Binding a Polar Sheet with a Helical Minibinder

Polar side chains on an exposed protein surface are already well served by water, so a binder must repay each hydrogen bond it displaces while finding nonpolar surface to bury. That is the problem here, where strands and loops mix serines, threonines and charged groups with a few hydrophobic residues. The target is a bacterial DUF1508 domain-containing protein.

Target sequence: MAGWYELHKSSDGQFRFVLKAGNAETILTSELYRARSSAENGIASVQANCGADERYERKTASNGKAYFNLKAANHQVIGTSQMYASDQSRDAGIASVKSNGGSTTVKDFTEGKQAG

The starting design is a 63-residue minibinder: DPPISKAEFDFMTRVMNAVLNGRRPSAATRRRYRRLFRRMRRTGSGSRDEVMQFRVAAAELAQ

Modelled complex:
């Protein structure tokens, strides 16, 4: 399928991943990690958990926007969605993570940010 | 400092969504976003999830 993961490195040297749908929409974002391997473990956790409805936690932000978390079996949050205007859009995002989260394609954007 | 208002949360959400979808806000917009994010942390206005989400978007800009 067309979805993929991206590894990114922030200007302060921390790592994160995103999951992209085939239209390049960001459908899940990790927290910031100090180690690259932690971000890679996070990707593996999304791959393992994205197919299970019980791993999705639907939430409402302080401004009323809808979002969701994907959680591991131990209830640790693996990734968080965008904030959507409606519950319907949020639920479409969940379906998109289910469709794309099994992807084994990981694009590494951290190499372009490494000091020479 | 006053807590983050609903309108300020809406602004931060719009900037975050734009950044996550590959858009580049102006320098002025980025400064306002960062100022509001700092106030959010100082006042405890956002939930733990919200703080983490807004921090991730700030890091995405890599400026």
């Amino acid at each position: 399928m067309a979805g993929w993961y991206e590894l990114h490195k922030s200007s302060d040297g921390q790592f994160r991943f995103v999951l992209k749908a085939g239209n390049a929409e960001t459908i899940l974002t990790s927290e910031l990690y100090r180690a690259r391997s932690s971000a890679e473990n996070g990707i593996a956790s999304v791959q393992a958990n994205c197919g299970a409805d019980e791993r999705y936690e639907r939430k409402t932000a302080s401004n009323g926007k809808a979002y969701f978390n994907l959680k591991a079996a131990n209830h640790q949050v693996i990734g968080t969605s965008q904030m959507y205007a409606s519950d319907q859009s949020r639920d479409a995002g969940i379906a998109s993570v289910k469709s794309n989260g099994g992807s084994t394609t990981v694009k590494d954007f951290t190499e372009g940010k490494q000091a020479g | 400092d006053p807590p983050i208002s609903k309108a300020e949360f809406d602004f931060m959400t719009r900037v975050m969504n734009a950044v996550l979808n590959g858009r580049r806000p102006s320098a002025a917009t980025r400064r306002r976003y960062r100022r509001l994010f700092r106030r959010m942390r100082r006042t405890g206005s956002g939930s733990r999830d919200e703080v983490m989400q807004f921090r991730v978007a700030a890091a995405e800009l890599a400026q």

All structures and binding changes here are computed, coming from a model's assessment of each variant's predicted interface, and none is measured.

The binder engages through its first helix, mainly near the target's Asn63 and Met83, and its third, which crosses the strands. Each trial makes one or more swaps in the incumbent, the best binder so far.

Trial 1 combines Ser47Met, Gln53Trp and Val56Ser, and the variant is less likely to bind, by the model. Binder Ser47 has no regular partner, but Gln53 meets the target's Thr80 and Ser81, and Val56 its Arg16 and Thr29. The variant has no reliable placement, so crowding by tryptophan and lost packing at serine are only possibilities.

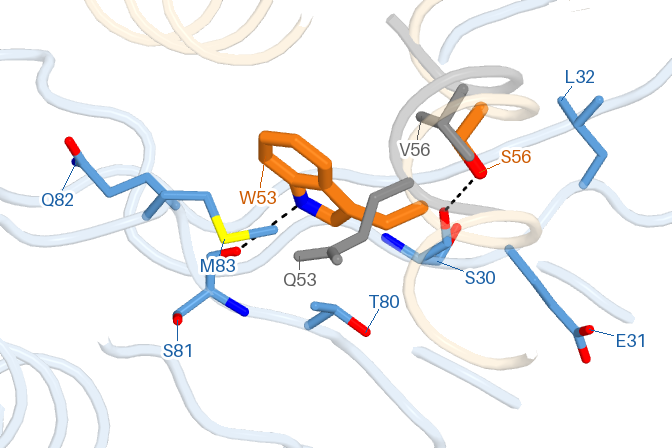
Gln53Trp and Val56Ser near target Leu32, Thr80 and Ser81, with old side chains gray, new ones orange and target residues blue. Each close-up shows one of several predicted models, with close polar atoms joined by dashes; the description keeps to bonds found in a majority of the models.

Trial 2 makes Lys6Arg, and the predicted chance of binding is about the same. The lysine only grazes the target's Asn63 and the arginine finds no lasting partner, so little seems at stake.

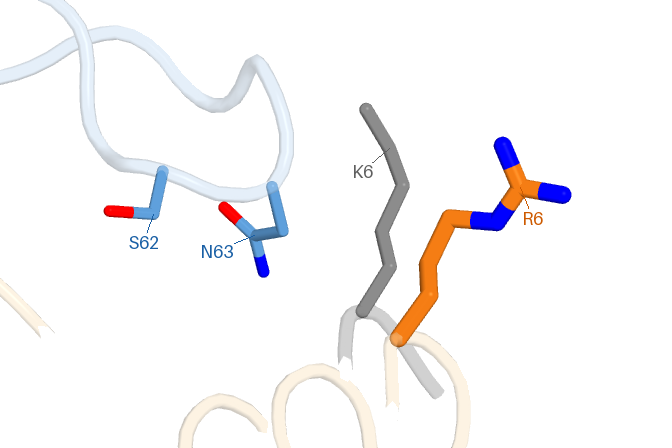
Lys6Arg beside target Ser62 and Asn63.

Trial 3 pairs Val56Ile with Gln63Asp, and the model finds binding more likely. Isoleucine keeps valine's contacts with the target's Arg16 and Thr29 and offers them an extra carbon. The aspartate turns a glancing contact with target Ser11 into a hydrogen bond. Either could help, and both enter the incumbent.

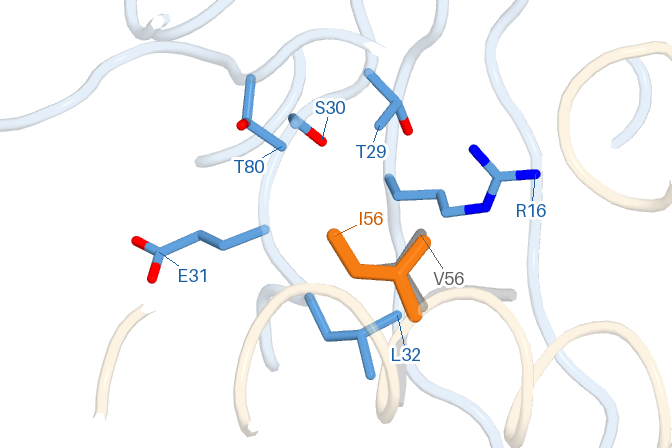
Val56Ile among target Arg16, Thr29 and Leu32.

Trial 4, Glu50Tyr, leaves the binder far less likely to bind, by the model. The third-helix glutamate hydrogen bonds to both the backbone and side chain of target Ser62. The tyrosine variant cannot be placed with confidence, plausibly because a bulky ring cannot reproduce a carboxylate's hold on this loop.

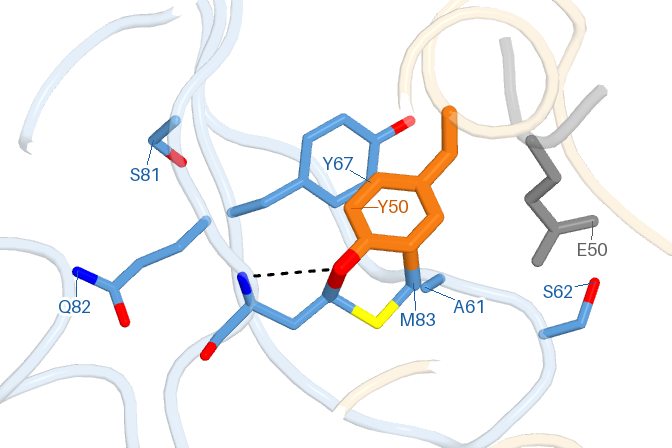
Glu50Tyr near target Ala61, Ser62 and Tyr67.

Trial 5 brings Phe9Leu, Thr13Met and Ala59Leu, and binding becomes more likely in the model. Leu9 keeps phenylalanine's packing on the target's Ser62 and Asn63. Met13 trades a hydrogen bond to target Asn63 for packing against it, adding Ala61 and Lys65 while retaining Met83. Leu59 reaches beyond the target's Leu32 to Ser10 and Asp12, and its backbone bonds to Ser11. Broader packing probably explains the gain, though no swap is isolated. All three are kept.

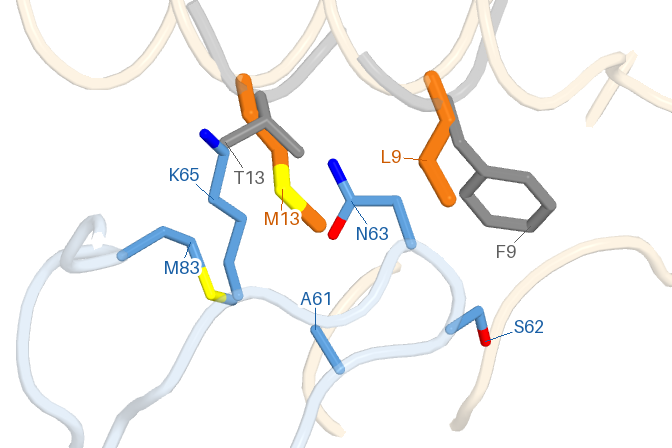
Thr13Met and Phe9Leu near target Ser62, Asn63, Lys65 and Met83.

With Leu9Pro and Ser47Thr in trial 6, the model judges binding much less likely. Pro9 only brushes the target's Ser62 and Asn63, where leucine packs, and Thr47 loses a faint contact with that serine. Proline lacks an amide hydrogen and may distort the first helix, making it the likelier cause.

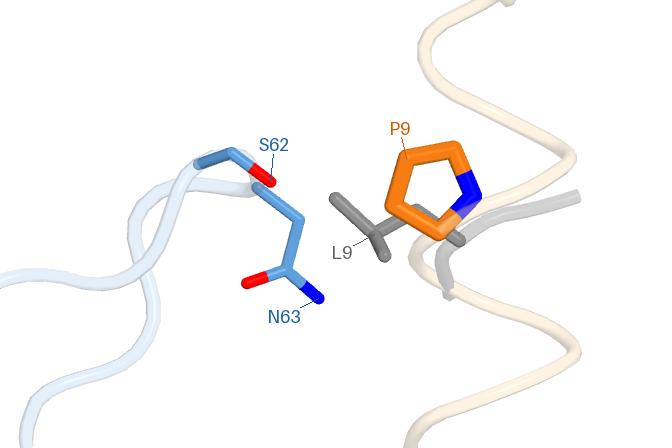
Leu9Pro beside target Ser62 and Asn63.

Trial 7 tests Leu59Phe, and the predicted likelihood of binding falls sharply. Phenylalanine still meets the target's Asp12 and Leu32, but loses the packing on Ser10 and the backbone bond to Ser11. Both side chains are hydrophobic, so shape seems to matter beside this turn.

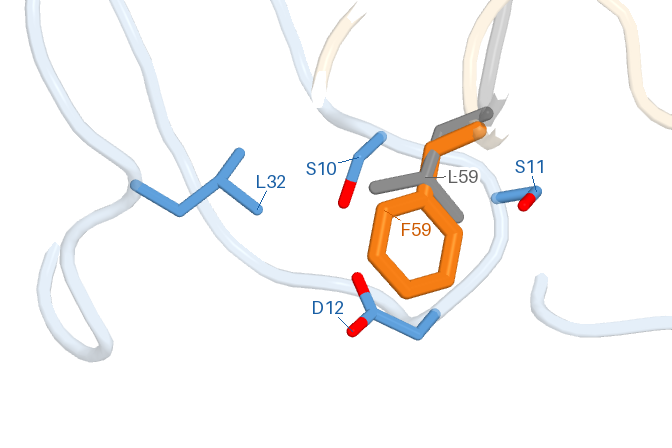
Leu59Phe among target Ser10, Ser11, Asp12 and Leu32.

In trial 8, Met13Ile and Asn21Val make binding far less likely, according to the model. No dependable pose emerges. Isoleucine may lack methionine's reach across the target's Ala61, Asn63, Lys65 and Met83, and valine's side chain cannot replace asparagine's hydrogen bond to the backbone of target Thr26.

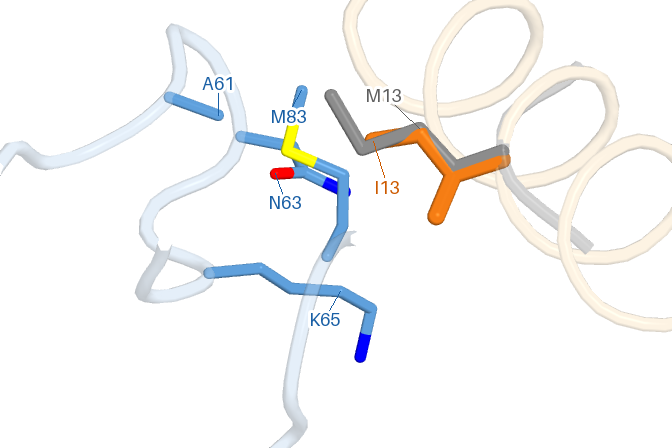
Met13Ile near target Ala61, Asn63, Lys65 and Met83.

Trial 9 introduces Met16Gln, Gly46Asp and Ile56Met, and the model rates the variant much less likely to bind. In the incumbent, Met16 rests on target Met83, Ile56 covers the target's Arg16, Thr29 and Leu32, and loop residue Gly46 has no steady partner. The new pose is uncertain, so altered packing and a stiffer loop both remain possible explanations.

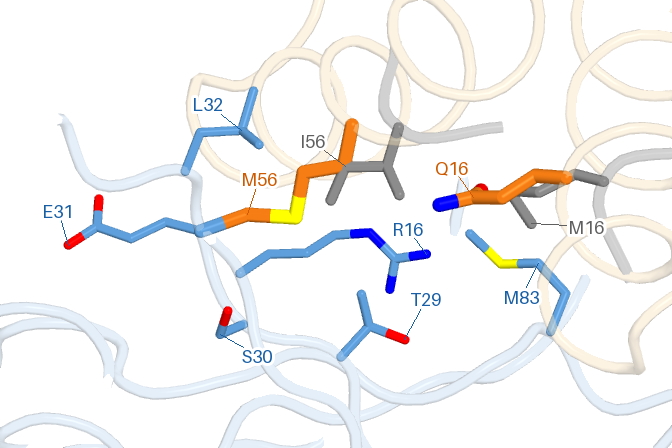
Ile56Met and Met16Gln with target Arg16, Thr29, Leu32 and Met83.

Met13Leu, Asp49Glu and Leu59His make up trial 10, and predicted binding becomes far less likely. Binder Asp49 forms a salt bridge with the target's Lys59 and hydrogen bonds to its Tyr67 and Asn69. Glutamate preserves the charge but could overshoot these partners. With two packing residues also changed and no trustworthy pose, the cause stays open.

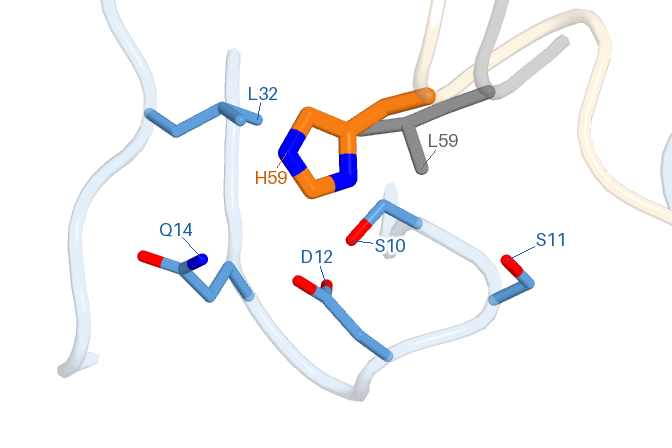
Leu59His near target Ser10, Ser11, Asp12 and Leu32.

Trial 11 applies Leu9Phe, Leu20Ile and Glu60Leu, giving a design much less likely to bind, by the model. Phe9 keeps leucine's partners, while Ile20 retains a backbone bond to target Thr26 and adds packing there and on Gln82. Leu60 still lies against target Arg16 but cannot form glutamate's salt bridge. Losing that charge pair may outweigh the added packing.

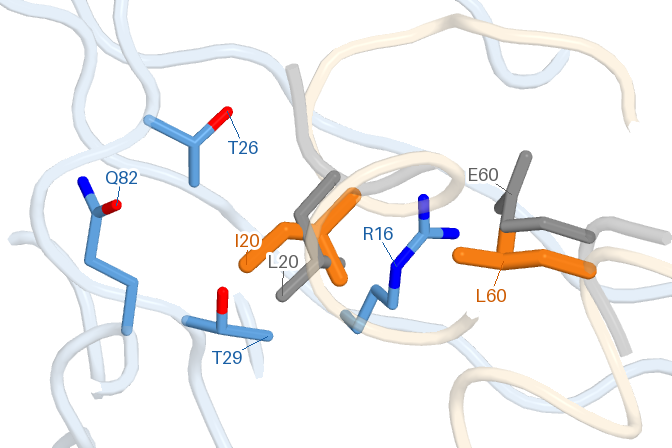
Leu20Ile and Glu60Leu with target Arg16, Thr26 and Gln82.

For trial 12 the swaps are Glu50Arg, Met52Gly and Ile56Val, and the modelled chance of binding drops steeply. No convincing pose remains. The swaps remove the carboxylate facing target Ser62, strip away the side chain against target Glu31, and trim the one over target Thr29. Glycine may also loosen the third helix.

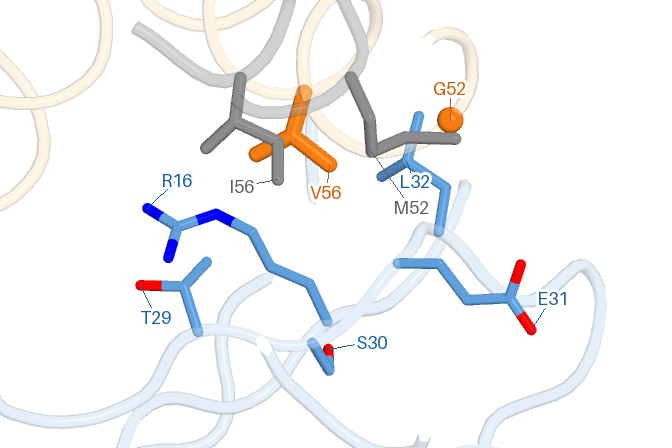
Ile56Val and Met52Gly near target Arg16, Thr29, Glu31 and Leu32.

Trial 13 joins Lys6Arg, Met13Arg and Leu59Glu, and the model considers binding far less likely. It cannot settle on a placement. Lys6Arg alone is neutral in trial 2, so suspicion falls on the other swaps, which could put like charges together: binder Arg13 by target Lys65, and binder Glu59 by target Asp12.

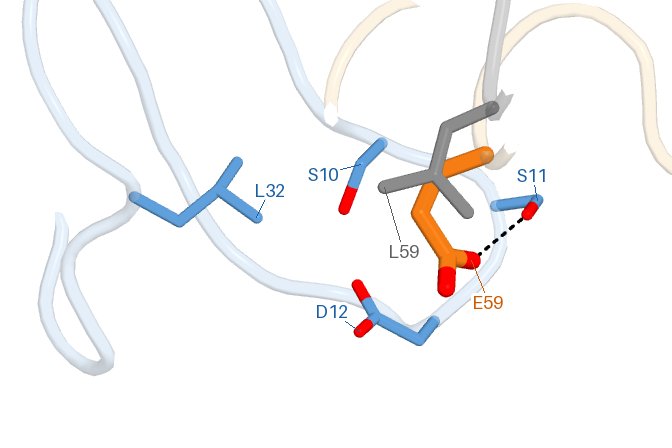
Leu59Glu near target Ser10, Ser11, Asp12 and Leu32.

Trial 14 makes Gln53Met, and the design is far more likely to bind, by the model. Glutamine packs on target Thr80 and hydrogen bonds to the backbone of target Ser81. Methionine gives up that bond and spans the target's Thr80 and Thr29. Threonines carry methyl groups, so a flexible nonpolar chain plausibly suits this spot better than an amide that must shed water. Met53 joins the incumbent.

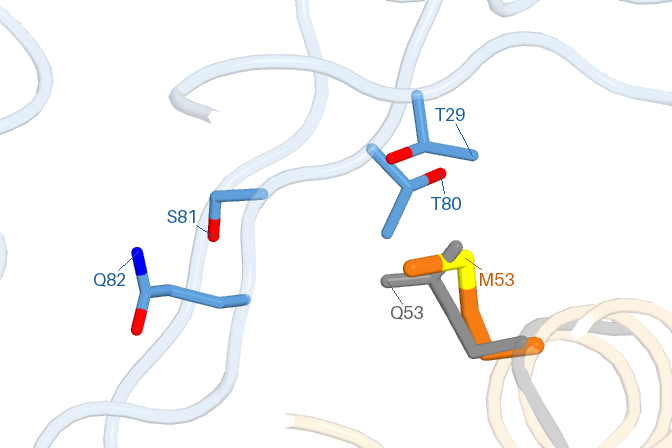
Gln53Met with target Thr29, Thr80 and Ser81.

After Leu20Tyr, Asp49Thr and Glu60Arg in trial 15, binding is predicted to be much less likely. Tyr20 keeps the backbone bond to target Thr26 and adds packing on Thr29. Thr49 packs on the target's Tyr67 and Thr80 but forfeits aspartate's salt bridge and hydrogen bonds. Arg60 sets a positive charge beside target Arg16. The broken charge pairs are a likely cause, though their shares are unknown.

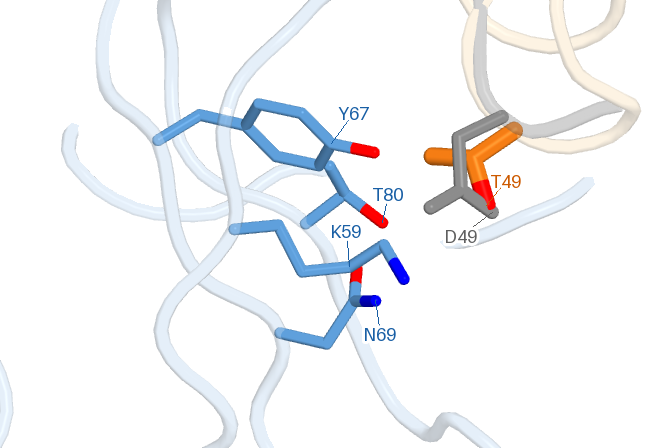
Asp49Thr among target Lys59, Tyr67, Asn69 and Thr80.

Trial 16 combines Lys6Leu and Asp63Leu, leaving the model's outlook for binding essentially unchanged. Leu6 packs on target Asn63 as lysine does. Leu63 touches target Ser11, which the aspartate by now no longer holds. Both positions appear peripheral, and the incumbent stays.

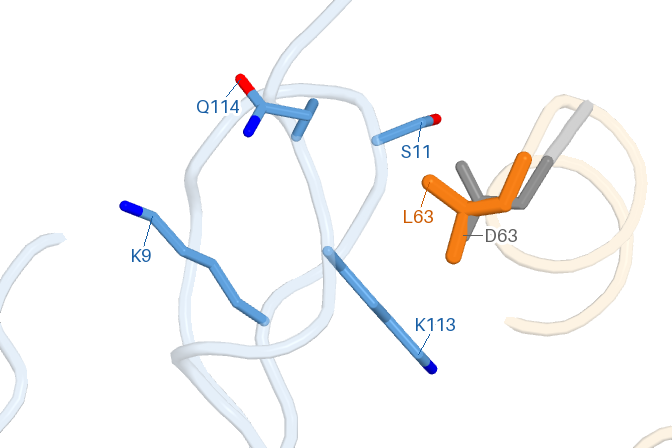
Asp63Leu near target Lys9 and Ser11.

Trial 17 tests Glu50Arg alone, and the variant is far less likely to bind, by the model. Arginine packs on the target's Ala61, Tyr67 and Met83 but abandons the hydrogen bonds to Ser62. Together with the tyrosine result, this suggests that bulk cannot substitute for glutamate's polar fit.

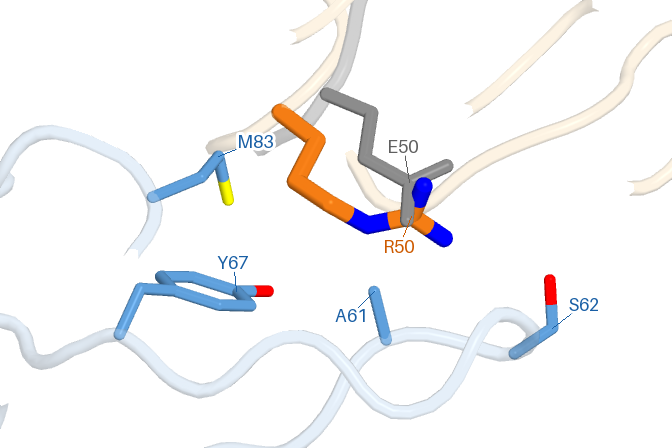
Glu50Arg near target Ala61, Ser62, Tyr67 and Met83.

The best design comes from trial 14 and carries Phe9Leu, Thr13Met, Gln53Met, Val56Ile, Ala59Leu and Gln63Asp. The model places it confidently and finds it far more likely to bind than the start.

Its sequence is: DPPISKAELDFMMRVMNAVLNGRRPSAATRRRYRRLFRRMRRTGSGSRDEVMMFRIAALELAD

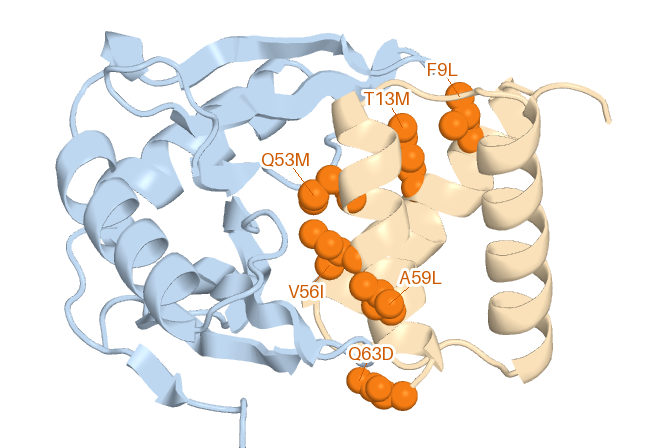
The whole final complex, with the target pale blue, the binder pale orange and side chains that differ from the start as orange spheres.

The predictions favor aliphatic packing held between acidic anchors. On the third helix, they favor Met53 across the target's Thr29 and Thr80, Ile56 over its Arg16, Thr29 and Leu32, and Leu59 at its Ser10 to Asp12 turn. The binder's anchors are Asp49 for target Lys59, Tyr67 and Asn69, Glu50 for target Ser62, and Glu60 for target Arg16. On the first helix, the favored design sets Leu9, Met13 and Met16 against the target's Asn63 and Met83 region, with Asp10, Asn17 and Asn21 supplying hydrogen bonds. Single swaps support binder positions 50, 53 and 59 most directly, while 6 and 63 look tolerant. The predictions argue against replacing the acidic anchors, placing phenylalanine at binder position 59 and, less certainly, pairing like charges or putting proline or glycine into the contacting helices.